User: The target is the cadmium resistance transcriptional regulatory protein CadC from Paenibacillus.

Target sequence: MNARTMNEEVSLELCETECPSTEGIALLKETISDDDMIGMAEIFKALADPTRVKVAYMLDRGGELCVCDVAEVLGSSTATASHHLRTLKNKDIAKSRKAGKNVYYSLKDDHIRTLLHMTLEHQKEKM

Starting minibinder: NGEEANLRFLTGAFNEIADGLLEVADQARRGLLSPAEVLDNLMPIAAFLARSFREYAERVRRTAQ

Co-folded model of the target and the binder:
């Protein structure tokens, strides 16, 4: 008979008094922050625009593009393309480097590519 | 067009996820949620994301035909 040593706490298993849950909650409290949730929300807001998703896809396929390339593909002004690219950069989805008078953009890291591939690559698959 | 409509579906879902995350963060910052309640509120958001990706994939398949 092992119920007691199993800390059958019994009784109430109910228990109300389930100690492991208490410790588990304390650990989770330390691992999820308001700032983490806000940061995730900002990534989704940056991608909550059809044009900006297209721009992110362009960077995935093209590797590194200048503002003029993006503007040409979008059929927009360079100011408009620059705005979308800066928004992606400010949310850590893209990164930039300056070379002379041109600014070049690429995706920040492989985690962003993975997210885009999960969603955008399905557009190319045939059933 | 169909591609544009599919992207509007996806980006609408992204906006809803962002709004949900911000609401949970606001309630947690204000001390209105215990840690267990934060997790309870995040689970539906994660489920919504998974459903939205699945629905987007189905829409893309229908448009490609």
């Amino acid at each position: 008979m092992n119920a007691r040593t199993m800390n059958e706490e019994v009784s109430l298993e109910l228990c109300e008094t389930e100690c492991p849950s208490t410790e588990g909650i304390a650990l989770l409290k330390e691992t999820i922050s308001d700032d983490d949730m806000i940061g995730m929300a900002e990534i989704f807001k940056a991608l909550a625009d059809p044009t900006r998703v297209k721009v992110a896809y362009m960077l995935d396929r093209g590797g590194e593009l200048c503002v003029c390339d993006v503007a040409e593909v979008l059929g927009s002004s360079t100011a408009t393309a620059s705005h979308h690219l800066r928004t992606l950069k400010n949310k850590d989805i893209a990164k930039s480097r300056k070379a002379g008078k041109n600014v070049y953009y690429s995706l920040k890291d492989d985690h962003i590519r993975t997210l885009l591939h999960m969603t955008l690559e399905h557009q190319k698959e045939k059933m | 067009n169909g591609e544009e409509a599919n992207l509007r579906f996806l980006t609408g879902a992204f906006n809803e996820i962002a709004d949900g995350l911000l609401e949970v963060a606001d309630q947690a910052r204000r001390g209105l949620l215990s840690p267990a309640e934060v997790l309870d509120n995040l689970m539906p958001i994660a489920a919504f994301l998974a459903r939205s990706f699945r629905e987007y994939a189905e829409r893309v398949r229908r448009t490609a035909q």

Expert: All structures and binding outcomes here are computational estimates, and none has been measured.

User: In which direction does affinity for the target move with the binder edit N15D?

Expert: Sharply downward, by prediction. N15, in the binder's first helix, hydrogen-bonds to target K45 and rests against target A48. Aspartate might seem a good partner for lysine, yet the variant has no reliable bound structure, and the contacts don't explain why.

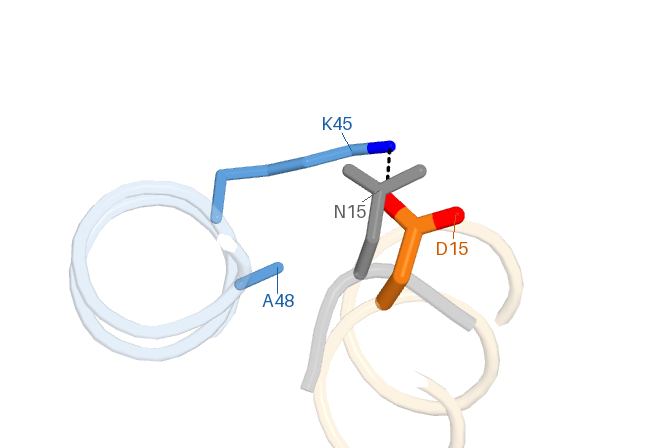
N15D beside target K45 and A48, with the old side chain gray, the new one orange and target residues blue. The close-ups each come from a single predicted structure, whose polar contacts are dashed; only those that persist from model to model count as bonds in the text.

User: How does T11I alter the way the binder recognises the target?

Expert: Predicted recognition worsens greatly. T11, in the first helix, sits against target A48, D49 and P50. With isoleucine no convincing complex forms, perhaps because the larger side chain lacks room.

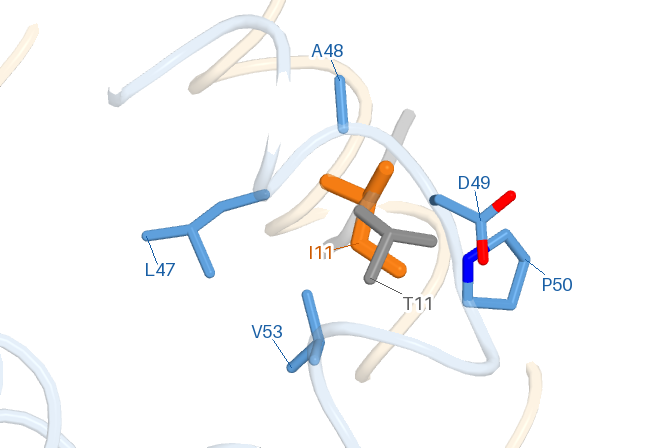
T11I with target L47, A48, D49, P50 and V53.

User: Might a variant with A36Y and L49F bind more poorly?

Expert: No, similar binding is expected, so the start remains the running best. In the second helix, position 36 goes from no lasting contact to grazing target L28. F49 keeps leucine's contact with target F44 and adds target L115 and M118, but the pair brings no evident benefit.

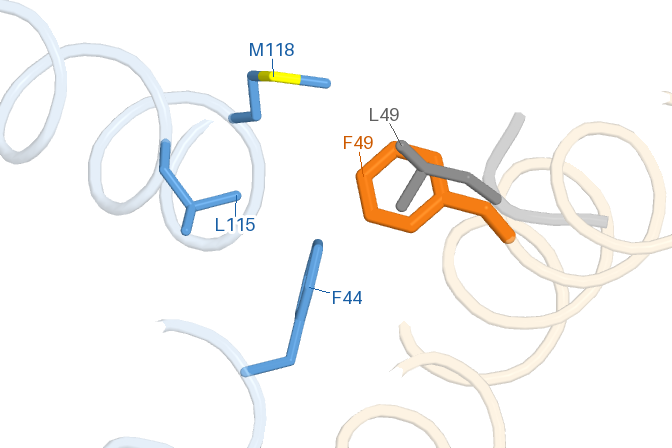
L49F with target F44, L115 and M118.

User: Does V38E undermine what the running best already does well?

Expert: Yes, severely, in the prediction. V38, in the second helix, lies against target M37, while the glutamate variant cannot be placed with confidence. A charge probably suits this greasy contact poorly.

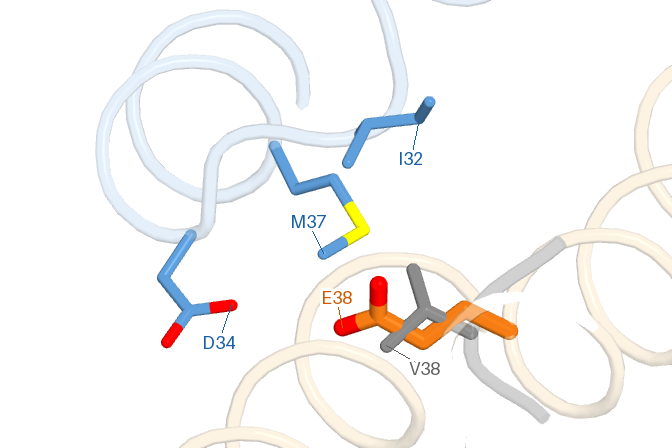
V38E with target I32, D34 and M37.

User: Do E4Q and V60L together improve binding?

Expert: No, computed binding is far worse, with no dependable complex. Binder E4, early in the first helix, forms a salt bridge with target K54, and binder V60, late in the second, touches target Q123. Lost charge or added bulk could be responsible; this trial cannot separate them.

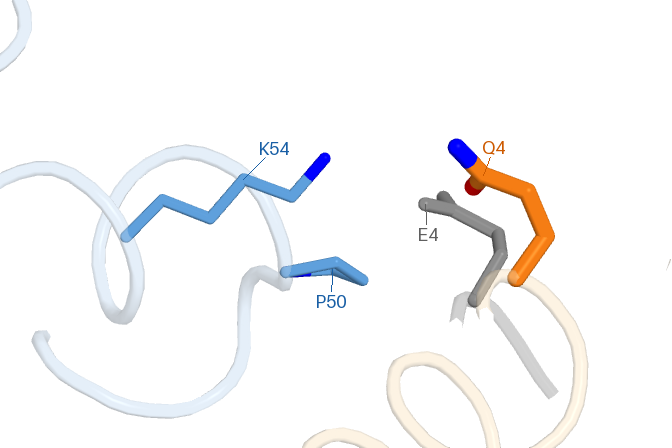
E4Q with target P50 and K54, the variant overlaid on the earlier design's pose.

User: Is V60L alone harmful or helpful?

Expert: Harmful, the prediction suggests, though less so than the pair, implying that E4Q adds damage. The binder's placement is again uncertain. Leucine may fit beside target Q123 less well than the shorter valine.

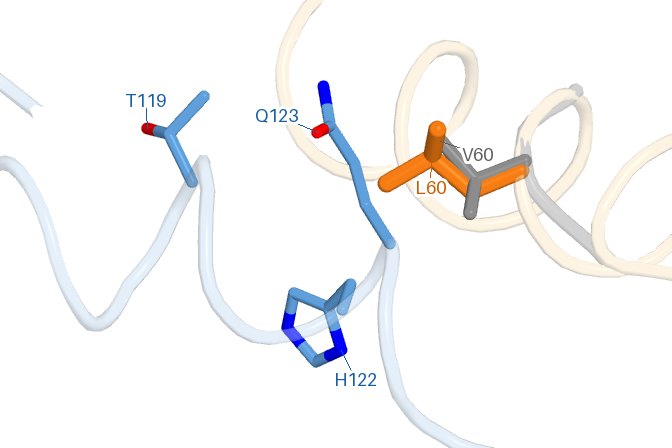
V60L with target T119, H122 and Q123, overlaid on the earlier pose.

User: Which way does affinity move with F53T?

Expert: Far downward, as modelled. The ring of binder F53 reaches from the second helix to target L115, M118 and T119. Small, polar threonine probably cannot cover that patch, and no clear binding arrangement emerges.

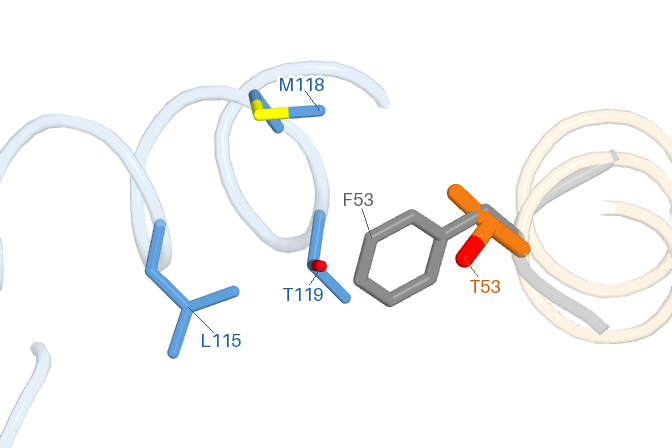
F53T with target L115, M118 and T119, overlaid on the earlier pose.

User: How do I17T and A57S alter recognition?

Expert: Predicted recognition improves, and both edits enter the running best. In the first helix, T17 touches target F44 as isoleucine does. In the second, S57 keeps alanine's contact with target H122, and its hydroxyl adds a hydrogen bond to the backbone of target T119. That bond is a plausible contributor, but neither edit is tested alone.

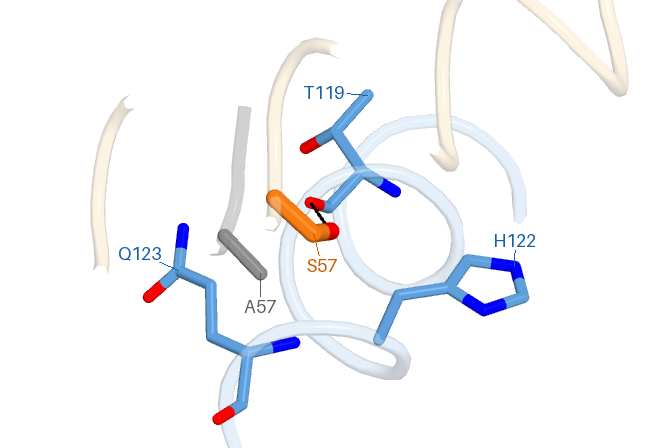
A57S with target T119, H122 and Q123.

User: Might the N15V variant bind more poorly?

Expert: Yes, much poorer binding is expected. In this running best, N15 touches target A48 without the hydrogen bond to target K45, yet valine still leaves no reliable complex. Since aspartate also fares badly, the site may prefer a neutral, polar amide.

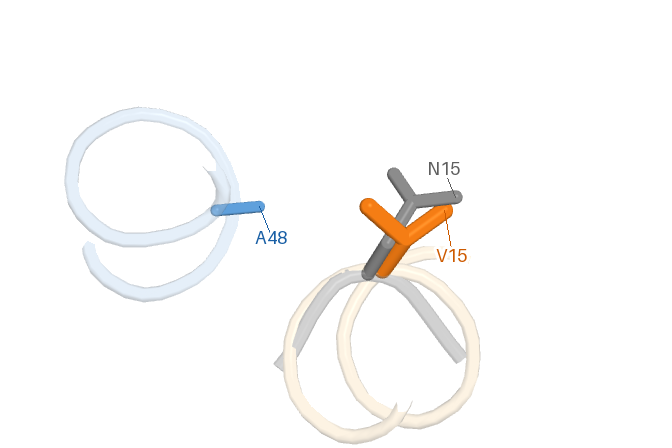
N15V with target A48, overlaid on the earlier pose.

User: Do A25L and F53H undermine the running best?

Expert: Yes, predicted binding falls steeply, and the bound arrangement is unresolved. Binder A25, in the first helix, nestles against target D34, M37 and I38, where leucine may be crowded. Histidine at binder position 53 brings a more polar ring to target L115, M118 and T119. Either edit could be responsible.

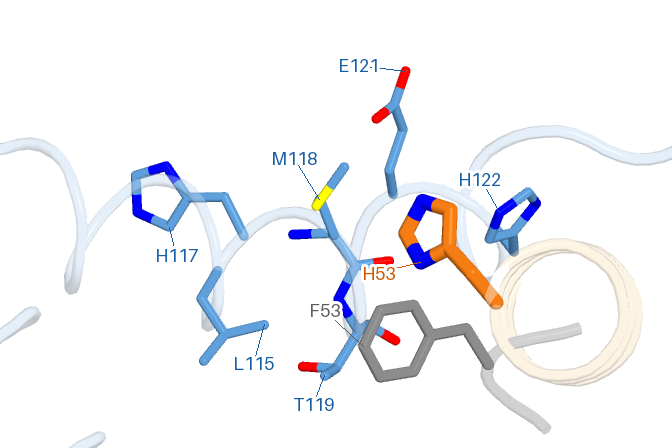
F53H with target L115, M118, T119 and neighbours, overlaid on the earlier pose.

User: Does combining E4Q with E58F improve binding?

Expert: No, modelled binding is much worse, with no trustworthy placement. Binder E58, in the second helix, has no persistent target contact, whereas binder E4 pairs with target K54. Both variants containing E4Q do badly, which points to the lost charge, though E58F may contribute.

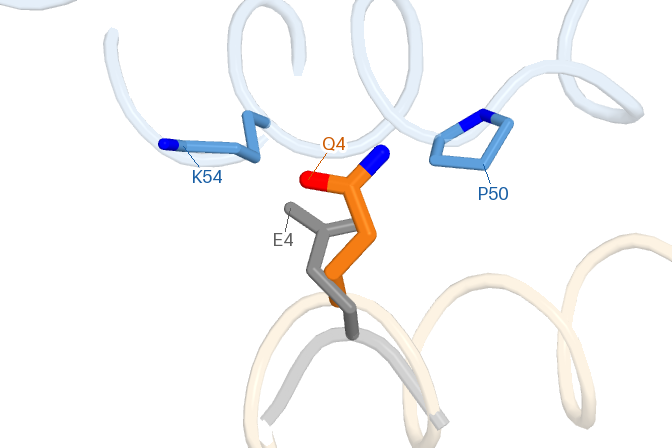
E4Q with target P50 and K54.

User: Is T11A harmful or helpful?

Expert: Helpful, by a large predicted margin, and it joins the running best. Alanine keeps threonine's contacts with target A48, D49 and P50, losing the one with target V53. Elsewhere, binder E3 gains a salt bridge to target K54, and binder L7 reaches target Y57. Given the isoleucine result, a small side chain probably lets the helix settle better against this target loop.

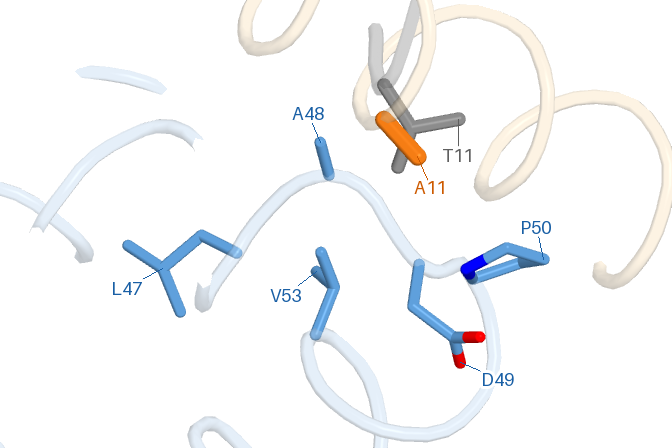
T11A with target L47, A48, D49, P50 and V53.

User: Where does affinity go with L7W?

Expert: Steeply downward, by prediction. Tryptophan in this first-helix position meets the same target residues as leucine: P50, V53, K54 and Y57. Binder L10 and P35 gain contacts with target V53 and K29 respectively, but binder E3 loses its salt bridge to target K54, and binder R61 leaves target K126. The bulky ring may shift the binder's seating.

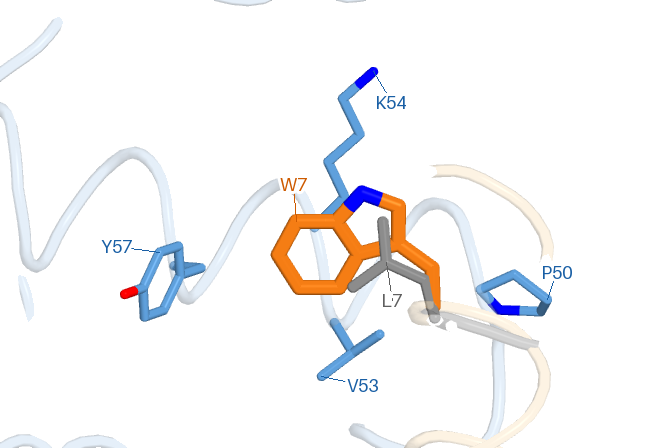
L7W with target P50, V53, K54 and Y57.

User: How does recognition change with N15D plus A18W?

Expert: Computed recognition is far worse, and no credible complex results. Binder N15 again hydrogen-bonds to target K45, while binder A18, a helical turn away, tucks against target A41, F44 and K45. Tryptophan may not fit there, but N15D is damaging alone, so the cost of A18W is unknown.

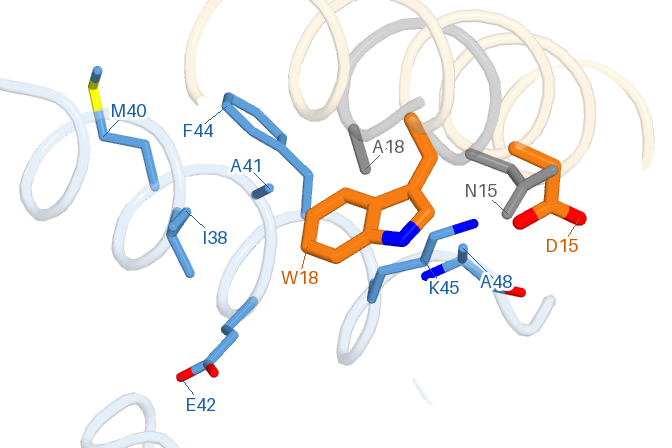
A18W and N15D with target A41, F44, K45, A48 and neighbours, overlaid on the earlier pose.

User: Might A50M make binding poorer?

Expert: No, better binding is expected, and the edit is carried forward. Binder A50, in the second helix, makes no stable target contact, whereas methionine reaches target M118. Its long, flexible side chain probably adds enough hydrophobic packing to outweigh a lost contact between binder R61 and target K126.

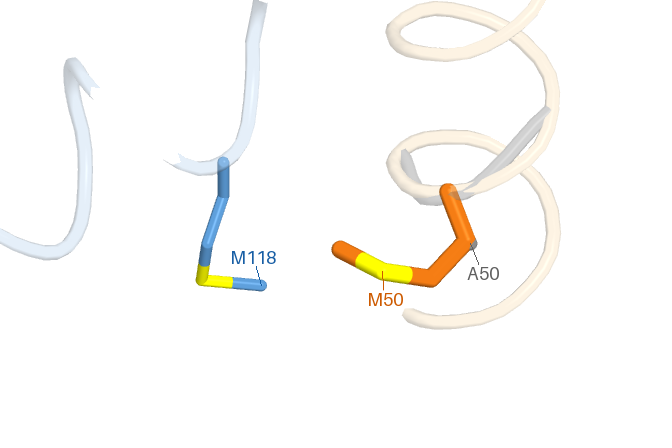
A50M with target M118, the old binder overlaid on the new pose.

User: Do A28H and R29K undermine what the running best does well?

Expert: No, the variant keeps pace in the prediction, though neither edit is retained. At the end of the first helix, A28 only brushes target D34 and M37, while H28 hydrogen-bonds to target D34. Binder R29 touches target D34 and forms a salt bridge with target D35, while lysine merely grazes the former. The gain and loss may cancel.

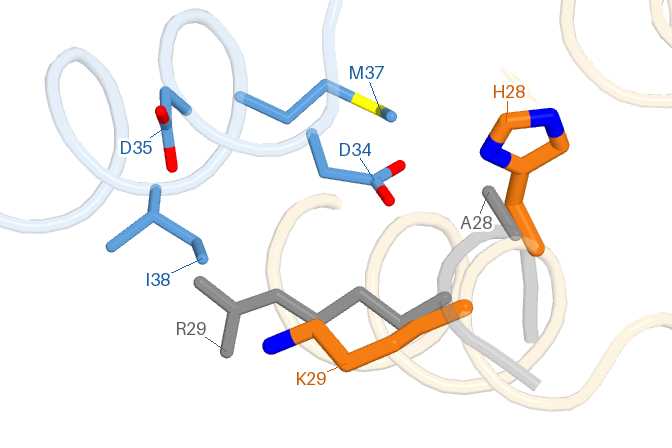
R29K and A28H with target D34, D35, M37 and I38.

User: Which design is best overall?

Expert: The one carrying T11A, I17T, A50M and A57S, which has a confidently modelled interface and is predicted to bind far better than the start.

Its sequence: NGEEANLRFLAGAFNETADGLLEVADQARRGLLSPAEVLDNLMPIAAFLMRSFREYSERVRRTAQ

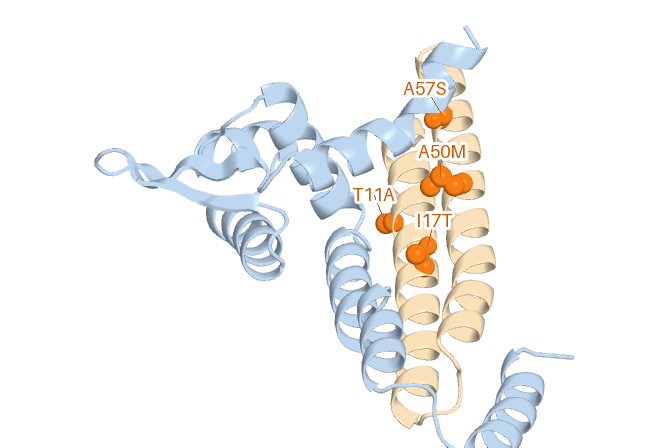
The final complex, with the target pale blue, the binder pale orange and side chains that differ from the start as orange spheres.

User: What does this target want from a binder?

Expert: The predictions favor two helices presenting a largely hydrophobic face with polar contacts alongside. Binder F14, T17, A18, L21 and L49 gather around target F44, and nonpolar binder V38 meets target M37. They favor phenylalanine at binder position 53 against target L115, M118 and T119, supported by methionine at 50.

Along the binder's first helix, they favor leucine at 7, a small alanine at 11 against the target's A48 to P50 stretch, asparagine at 15, and an acidic side chain at 3 or 4 to pair with target K54. In the second, serine at 57 offers a hydrogen bond to the target's backbone, though its benefit is seen only together with I17T.

They argue against extra bulk at binder positions 7, 11 and 60, aspartate or valine at 15, a negative charge at 38, and a small polar residue at 53. Removing the charge at 4, enlarging 18 or 25, and placing histidine at 53 also look risky, though that evidence comes only from paired edits.